# Designing a nanobody against an HTH hxlR-type protein

The target is an HTH hxlR-type domain-containing protein from unclassified Theionarchaea.

Target sequence: MEKSREGKFLKMLGATGTRQILEFLGEQDTARYTQMEEFLNTHTLNKRLRQLLVFGLVRHHLERAETRKEWYELTEKGREVLQHLQALVELIAESS

Starting nanobody, numbered sequentially along the chain: QVQLVETGGGLVQAGGSLRLSCAASGSISSIDATGWFRQAPGKEREFVATIFWVLDLTYYADSVKGRFTISRDNGKNMVYLQMHSLKPEDTAIYYCAAGWVPDEDDPDDYEYWGQGTQVTVSS

Modelled complex:
């Protein structure tokens, strides 16, 4: 049942690390892999990044020069998803 | 509508090597991972290894780490399982499976399956 594209997407959005990665990239514009290892273990980070790349929320860059340079950034779709996700979280955080 | 065909199974003595191949055809753009599962008689299907196209990430069951290597060719149509240091307990039917964004070790997340190829390791 939850094998549909939409079901996997929603499951990924609620999974450990997804919001942290999206928020970090939203604040930093770009990030290297090692910067994200500061808040996620390697196994979780690899799984979330491949999911975010497949869904088109994150873009991976690799520049080959004298030193190898790589980074991640949000796509336009990723930025929109982050905005909606933050709005949803805000709804349940509203209490005084 | 992805079809998977396994080849390369056979009989080998303990300590030997085999290379399994999985040829994918059809709507291959609808999958992003290909893996191998195995099933010995009377046992449940067991995860062996999976490769994801994105970042070429690979995953292995603990029982095969260091002995088996999963790889793919540049065309994405072929996935290989190179098996070394084979043991009698590796004897099983090996199935190629493909899916879209699967949990790597969960057979229920793989939509397409081959018919399997027998691997028999004699002592």
């Amino acid at each position: 049942m939850e094998k549909s594209r939409e079901g996997k997407f929603l499951k990924m959005l609620g999974a450990t690390g997804t919001r942290q990665i999206l928020e970090f990239l939203g604040e930093q514009d770009t990030a290297r892999y090692t910067q994200m290892e500061e808040f996620l273990n390697t196994h979780t980070l690899n799984k979330r990044l491949r999911q975010l790349l497949v869904f088109g929320l994150v873009r991976h860059h690799l520049e080959r020069a004298e030193t190898r340079k790589e980074w991640y950034e949000l796509t336009e779709k990723g930025r929109e998803v982050l905005q909606h996700l933050q709005a949803l979280v805000e709804l349940i955080a509203e209490s005084s | 509508q992805v079809q998977l065909v396994e080849t390369g199974g056979g009989l080998v003595q303990a300590g030997g090597s085999l290379r399994l191949s999985c040829a994918a055809s059809g709507s291959i753009s609808s999958i992003d991972a290909t893996g191998w599962f195995r099933q010995a008689p009377g046992k449940e299907r067991e995860f062996v290894a999976t490769i994801f196209w994105v970042l070429d990430l690979t995953y292995y069951a603990d029982s095969v780490k260091g002995r088996f290597t999963i790889s793919r060719d540049n065309g994405k149509n072929m996935v290989y399982l190179q098996m070394h240091s084979l043991k009698p307990e590796d004897t099983a039917i090996y199935y190629c499976a493909a899916g879209w964004v699967p949990d790597e070790d969960d057979p229920d997340d793989y939509e397409y399956w081959g018919q399997g190829t027998q691997v028999t390791v004699s002592s």

All structures and binding effects described here are computed, not measured.

## The CDR3 loop and its neighbours

Problem 1. What happens when the binder's CDR3 takes V101L and E104Y?

Solution. The pair is predicted to weaken binding. L101 keeps the backbone hydrogen bond to target K8 and adds packing against target Q51, V54 and F55. However, Y104 trades a salt bridge with target R50 for contact with target H43. Binder L57, P102 and D103 also lose their links to target N46, R50 and K11, respectively. These losses may outweigh the new packing.

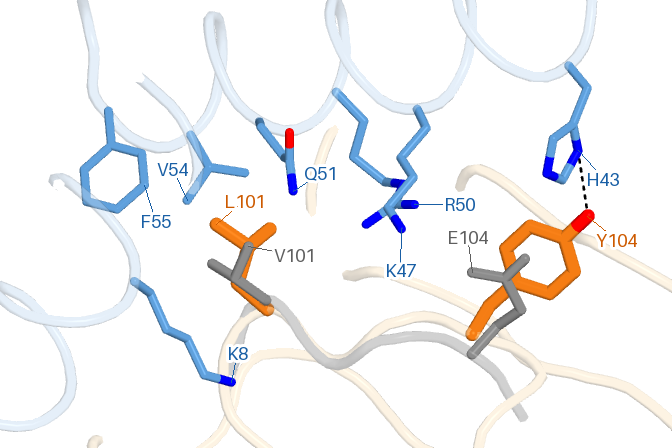
V101L and E104Y, with old side chains in gray, new ones in orange, and target K8, H43, K47, R50, Q51, V54 and F55 in blue. Throughout, dashed lines are the polar contacts of just the one model drawn; the discussion ignores those that don't recur across predictions.

Problem 2. How does the starting design respond to W100D and E104L, both in CDR3?

Solution. Binding is predicted to weaken greatly, and no reliable pose emerges. W100 normally lies against target R5, K8, V54 and F55, a surface that a small aspartate is unlikely to cover. Leucine, meanwhile, cannot replace E104's salt bridge to target R50. Either loss could be responsible.

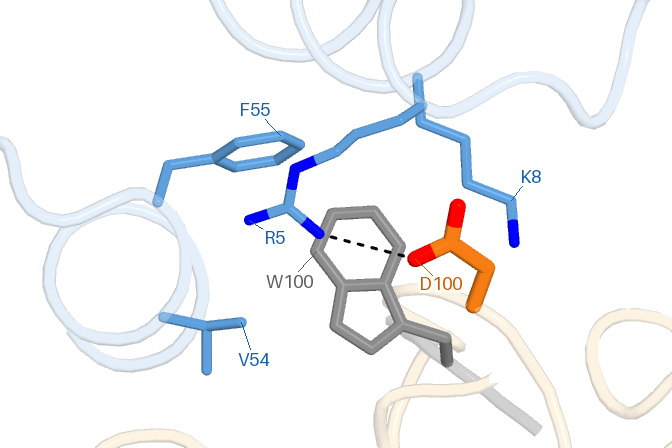
W100D beside target R5, K8, V54 and F55.

Problem 3. What follows from F52L in CDR2 with D109S in CDR3?

Solution. This design is predicted to weaken binding sharply, leaving the binder's placement uncertain. F52 originally rests on target R50, whereas D109 only grazes target K3 and K8. An aromatic ring suits arginine's flat, charged end, so its removal is a plausible cause, though the mutations cannot be separated.

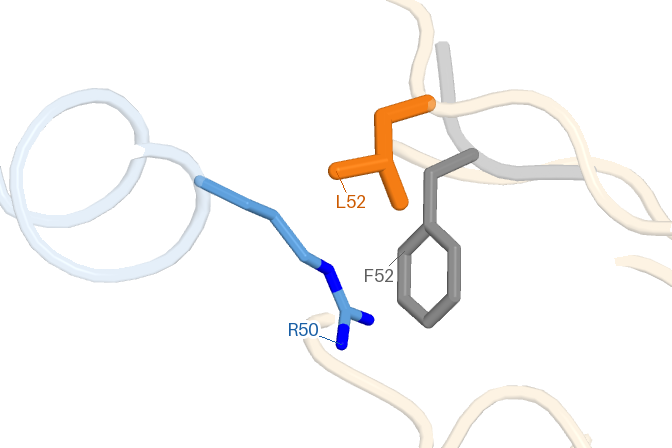
F52L beside target R50.

Problem 4. What about F52I in CDR2 with D108Y in CDR3?

Solution. Much weaker binding is predicted, with no dependable structure. Isoleucine also removes the ring facing target R50. D108 reaches target K3 through a backbone hydrogen bond, which tyrosine could in principle retain, so its share of the effect is unclear.

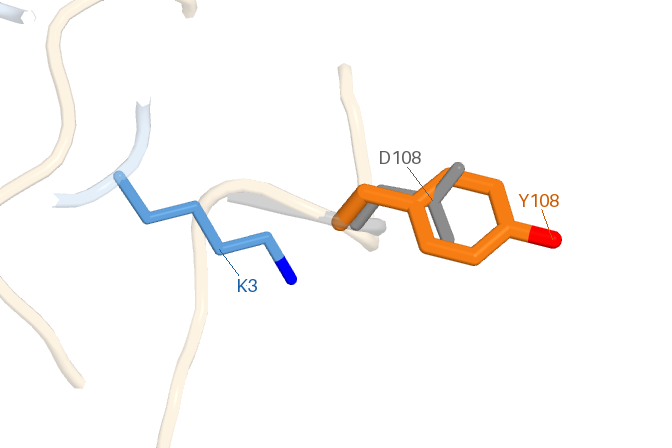
D108Y near target K3, with the variant overlaid on the earlier design's pose.

Problem 5. How do D32S in CDR1 and E104L in CDR3 fare?

Solution. Together they are predicted to weaken binding severely, and the complex cannot be placed with confidence. D32 only brushes target V54, while E104 pairs with target R50. Losing that charge pair may matter, but the serine could contribute too.

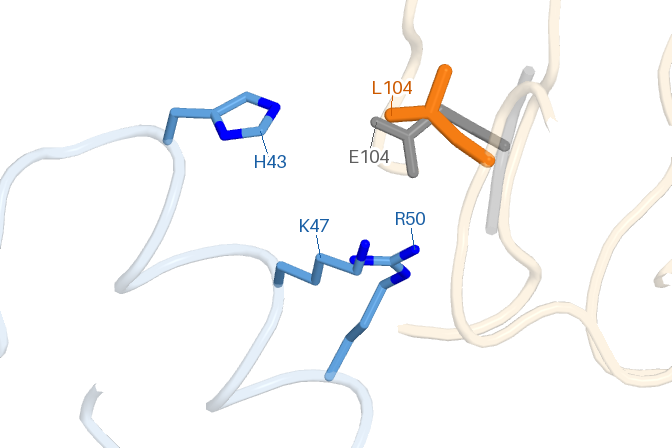
E104L near target H43, K47 and R50, with the variant overlaid on the earlier design's pose.

## CDR2 and CDR3 around target R50

Problem 6. What does the CDR2 mutation L55D do alone?

Solution. It is predicted to weaken binding. L55 sits against target L53 and H60, and a charged aspartate probably forfeits that nonpolar contact. No trustworthy pose shows what replaces it. The starting design is still the running best.

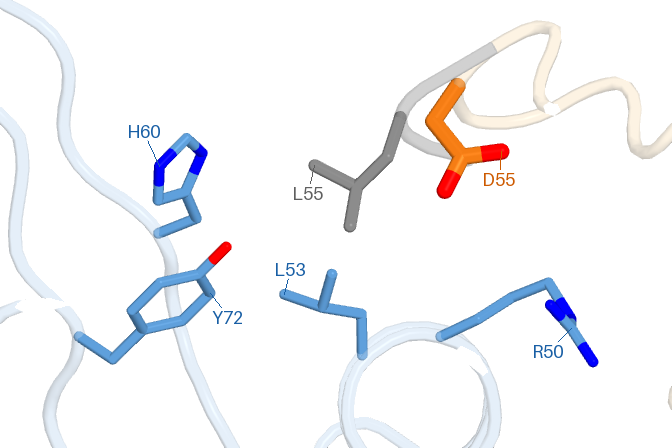
L55D with target R50, L53, H60 and Y72.

Problem 7. What if L55D is combined with V101L in CDR3?

Solution. The combination is predicted to strengthen binding, and both mutations enter the running best. D55 leaves target L53 and H60 to lie against target R50 and form a salt bridge with it. L101 retains the backbone bond to target K8 and reaches target R50, Q51, V54 and F55. Binder L57, P102 and E104 give up their contacts with target R50.

Only V101L separates this design from design 6, so leucine helps when D55 is present. Its longer nonpolar side chain probably fills space that valine leaves open, while D55 appears to take over E104's charge pairing.

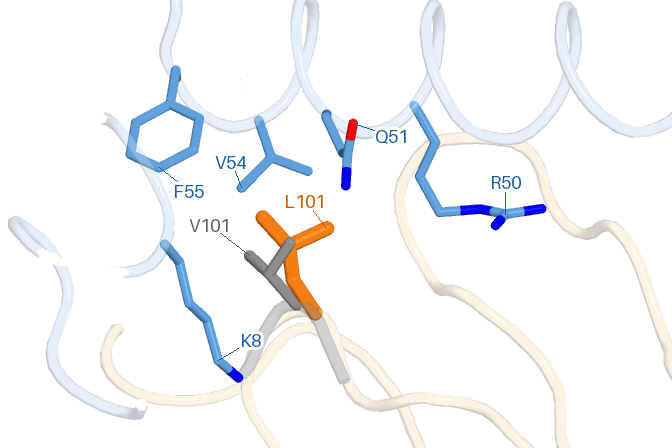
V101L among target K8, R50, Q51, V54 and F55.

Problem 8. From this running best, what is the effect of D55L and L101A?

Solution. Binding is predicted to weaken, so D55 and L101 stay. L55 touches target L53 but cannot form a salt bridge with target R50. The short A101 retains only its contact with target F55, and binder W100 stops packing against target K8. New salt bridges from binder E104 to target K47 and R50 apparently do not compensate.

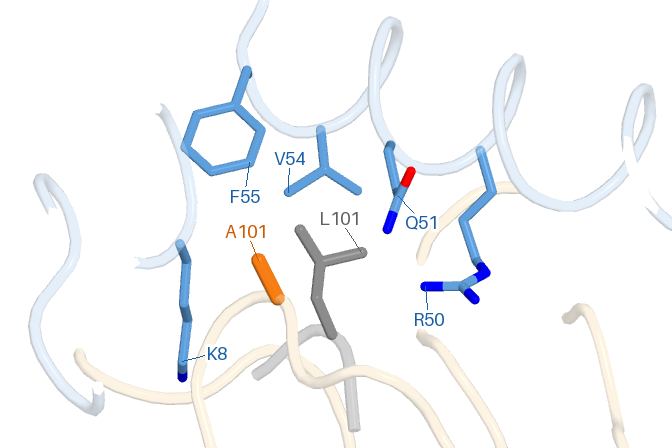
L101A among target K8, R50, Q51, V54 and F55.

Problem 9. How does L57Y in CDR2 compare with the running best?

Solution. Predicted binding is essentially unchanged, and the mutation is not kept. Position 57 shifts from target N46 to target R50, and binder D32 gains contact with target V54. In exchange, binder Y59 and L101 lose their hold on target R50. The gains and losses seem to cancel.

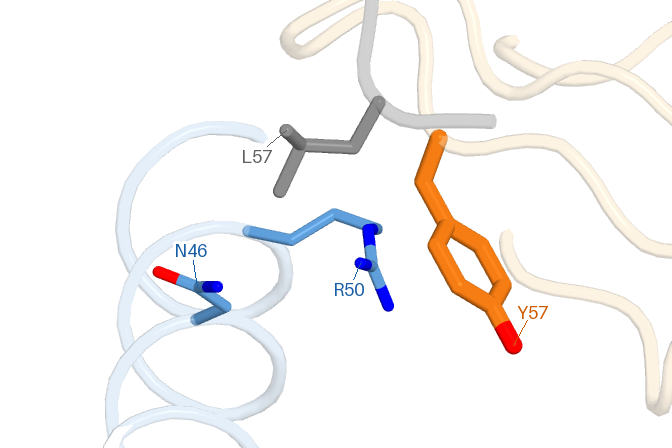
L57Y beside target N46 and R50.

## The loops around target V54

Problem 10. What results from D32T in CDR1 with E104Y in CDR3?

Solution. These mutations are predicted to strengthen binding, and both are carried forward. T32 settles against target V54, which D32 hardly reached, and threonine's methyl group plausibly suits that nonpolar neighbour better than a carboxylate does. Binder D109 also gains a salt bridge to target K8.

Y104 makes no lasting contact, but by now E104 only skims target H43. The same mutation that cost a salt bridge in design 1 therefore has little to give up here.

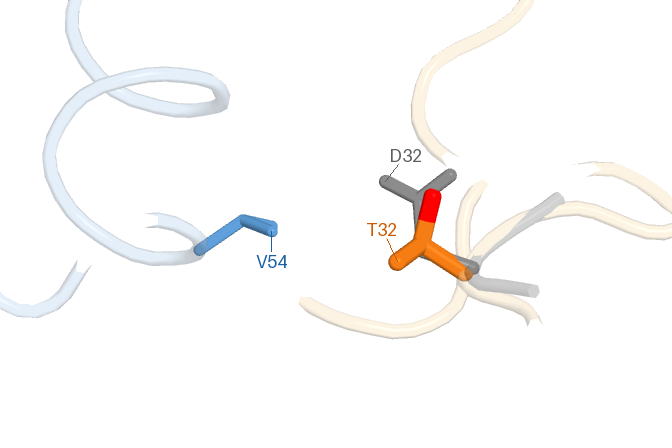
D32T beside target V54.

Problem 11. What do F52P in CDR2 and L101I in CDR3 do?

Solution. They are predicted to weaken binding greatly, with no reliable pose. Proline removes the ring on target R50 and may distort the loop. Isoleucine branches closer to the backbone than leucine and may fit target R50, Q51, V54 and F55 less well. Their separate effects are unknown.

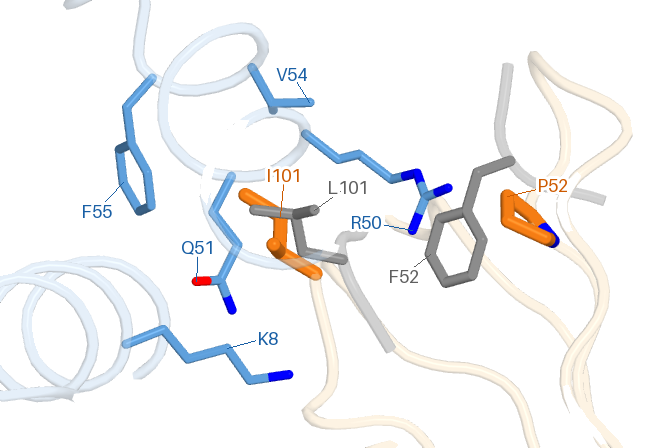
L101I and F52P with target K8, R50, Q51, V54 and F55.

Problem 12. How does the binder respond to T32I in CDR1 and L57R in CDR2?

Solution. A large loss of binding is predicted, and the pose is unresolved. Isoleucine may crowd the spot where T32 meets target V54. Arginine replaces a leucine that rests on target N46, and could bring positive charge near target K47 and R50.

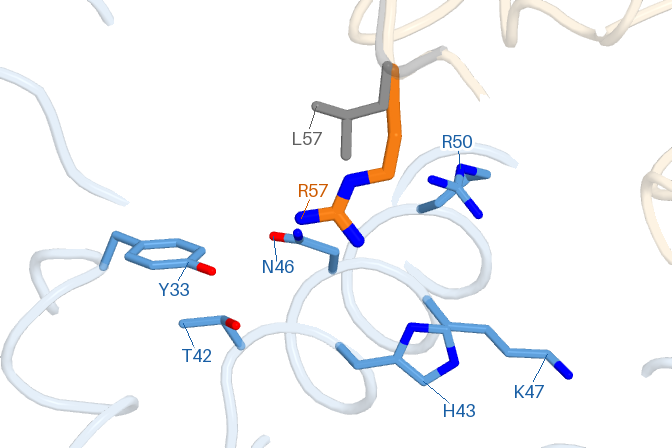
L57R near target H43, N46, K47 and R50, with the variant overlaid on the earlier design's pose.

Problem 13. What happens with F52V in CDR2 and D109E in CDR3?

Solution. Binding is predicted to weaken sharply, without a credible bound arrangement. Valine lacks the aromatic face that F52 offers target R50. Glutamate preserves the charge of D109, but its extra length might disturb the salt bridge to target K8.

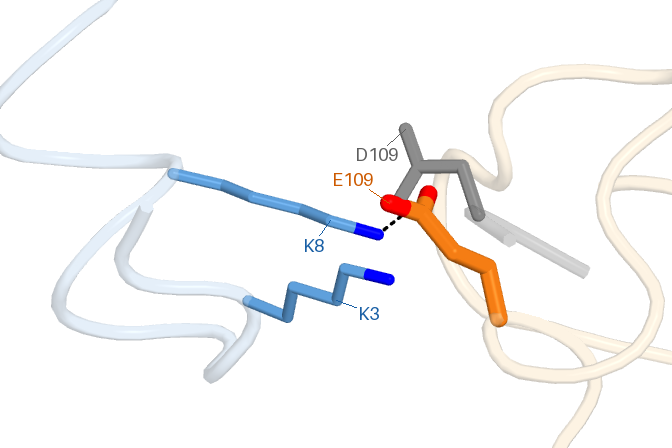
D109E beside target K3 and K8.

Problem 14. What is the effect of binder mutations V54I in CDR2 and W100E in CDR3?

Solution. The design is predicted to weaken binding severely and yields no dependable pose. Binder V54 nestles against target R50, L53 and V54, where extra bulk may not fit. The more drastic chemical change is W100E, which swaps a broad ring system on target R5, V54 and F55 for a charged group.

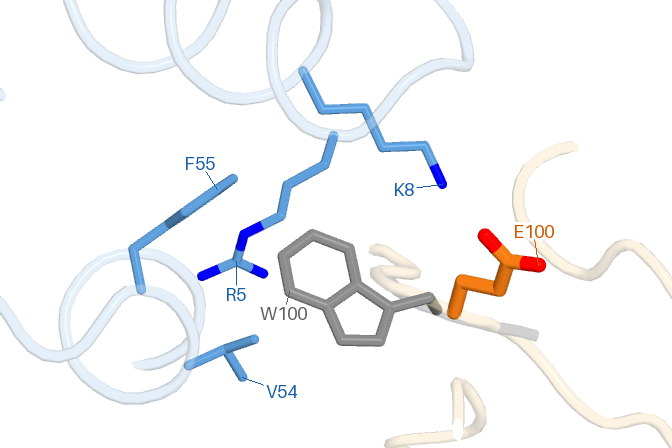
W100E beside target R5, K8, V54 and F55.

## CDR2 and the rim of the interface

Problem 15. What does W53F in CDR2 do alone?

Solution. It is predicted to strengthen binding and joins the running best. Neither tryptophan nor phenylalanine touches the target consistently here, so the contacts do not explain the gain. An indirect effect on loop shape is possible.

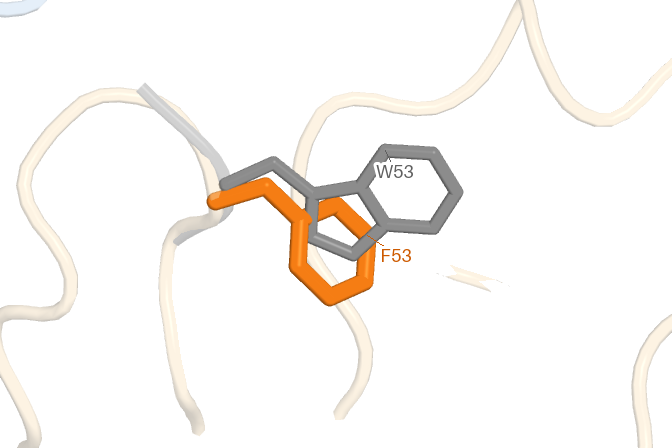
W53F, with no target residue close enough to be drawn.

Problem 16. How does Y59R in CDR2 fare?

Solution. This single mutation is predicted to weaken binding greatly. Y59 both hydrogen-bonds to target R50 and lies against it, whereas R59 puts a positive charge next to that arginine. Binder L57 also moves from target N46 to target R50, and binder D103 loses its salt bridge to target K47. Repulsion, added to the lost tyrosine contacts, is the likely explanation.

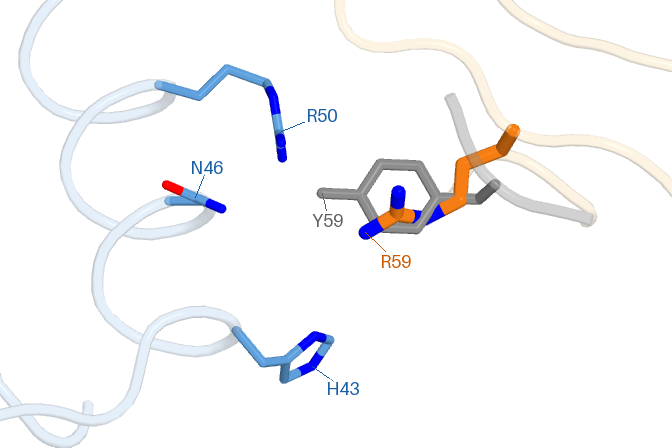
Y59R with target H43, N46 and R50.

Problem 17. What follows from S30K in CDR1 with D109F in CDR3?

Solution. Far weaker binding is predicted, and the binder's position is uncertain. S30 lightly touches target R5, so lysine may meet a like charge there. Phenylalanine cannot maintain D109's salt bridge with target K8. Both mutations make the binder more positive, which probably suits this basic surface poorly.

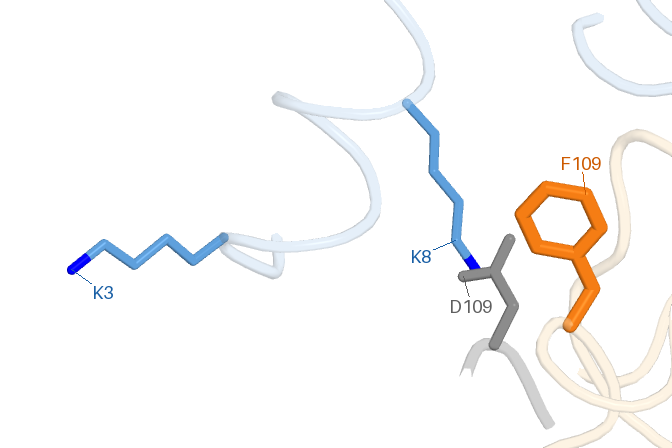
D109F beside target K3 and K8.

Problem 18. What happens when CDR2 takes F52Y and D55E?

Solution. The pair is predicted to weaken binding. Y52 still rests on target R50, but E55 abandons the salt bridge there to pack against target H60 and hydrogen-bond with it. Binder V54, L57 and W100 lose packing against target R50, N46 and K8, respectively, although L57 picks up target R50. Glutamate may be too long for the original pairing, but the added hydroxyl of Y52 could also play a part.

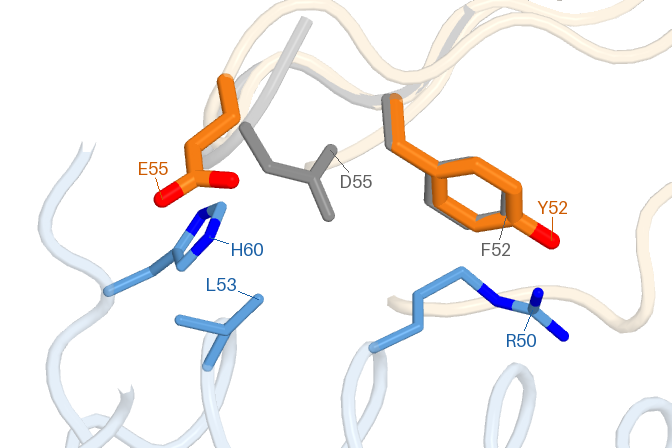
D55E and F52Y with target R50, L53 and H60, with the old binder overlaid on the new pose.

Problem 19. What do Y104E and D106N in CDR3 change?

Solution. Predicted binding stays about level, and neither mutation is adopted. Y104, D106 and N106 have no persistent target contact, and E104 merely grazes target H43. Since undoing E104Y appears to cost little, D32T probably supplied the gain in design 10, although D106N keeps this from being a clean test.

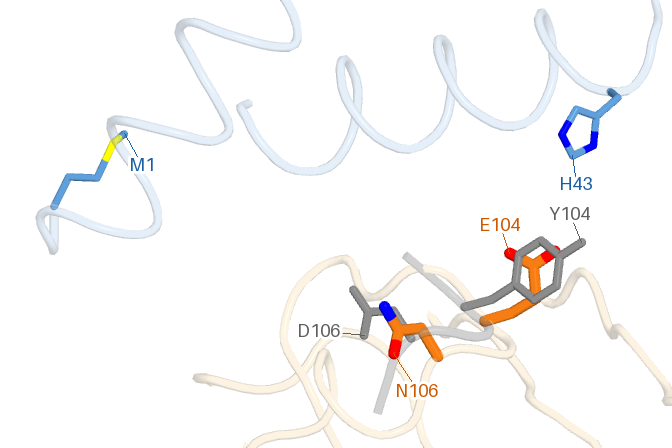
Y104E and D106N with target M1 and H43.

## What the target wants from a binder

The best design overall is design 15, which carries D32T, W53F, L55D, V101L and E104Y. It is predicted to bind far more strongly than the starting nanobody, and its interface is modelled with confidence.

Final sequence: QVQLVETGGGLVQAGGSLRLSCAASGSISSITATGWFRQAPGKEREFVATIFFVDDLTYYADSVKGRFTISRDNGKNMVYLQMHSLKPEDTAIYYCAAGWLPDYDDPDDYEYWGQGTQVTVSS

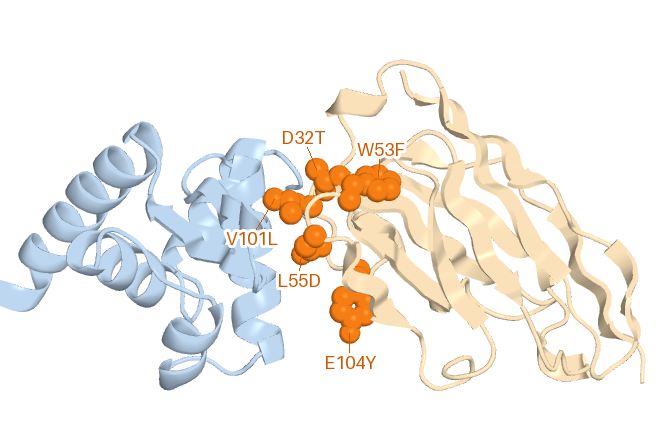
The whole final complex, with the target in pale blue, the binder in pale orange and side chains that differ from the start as orange spheres.

The predictions favor a binder that surrounds target R50. The binder supplies an aromatic ring at F52, a compact nonpolar side chain at V54, a short acid at D55 and a hydrogen-bonding ring at Y59, with L57 resting on nearby target N46. D55 is favored in company with L101, and is unfavorable when introduced alone.

Around target V54 and F55, the predictions favor nonpolar coverage from a broad W100, a leucine at 101 and a small threonine at 32. Binder positions 100 and 101 also make backbone hydrogen bonds to target K8, while the acids D103 and D109 pair with target K47 and K8. Phenylalanine is preferred to tryptophan at binder position 53 for reasons the contacts do not reveal, and position 104 seems tolerant once D55 and L101 are in place.

The clearest thing to avoid is positive charge beside target R50, as in Y59R. Every design that replaces binder F52, W100 or D109 is also predicted to bind more weakly, though each carries another mutation that may share the blame. Even conservative swaps deserve care, because length and branching appear to matter alongside charge.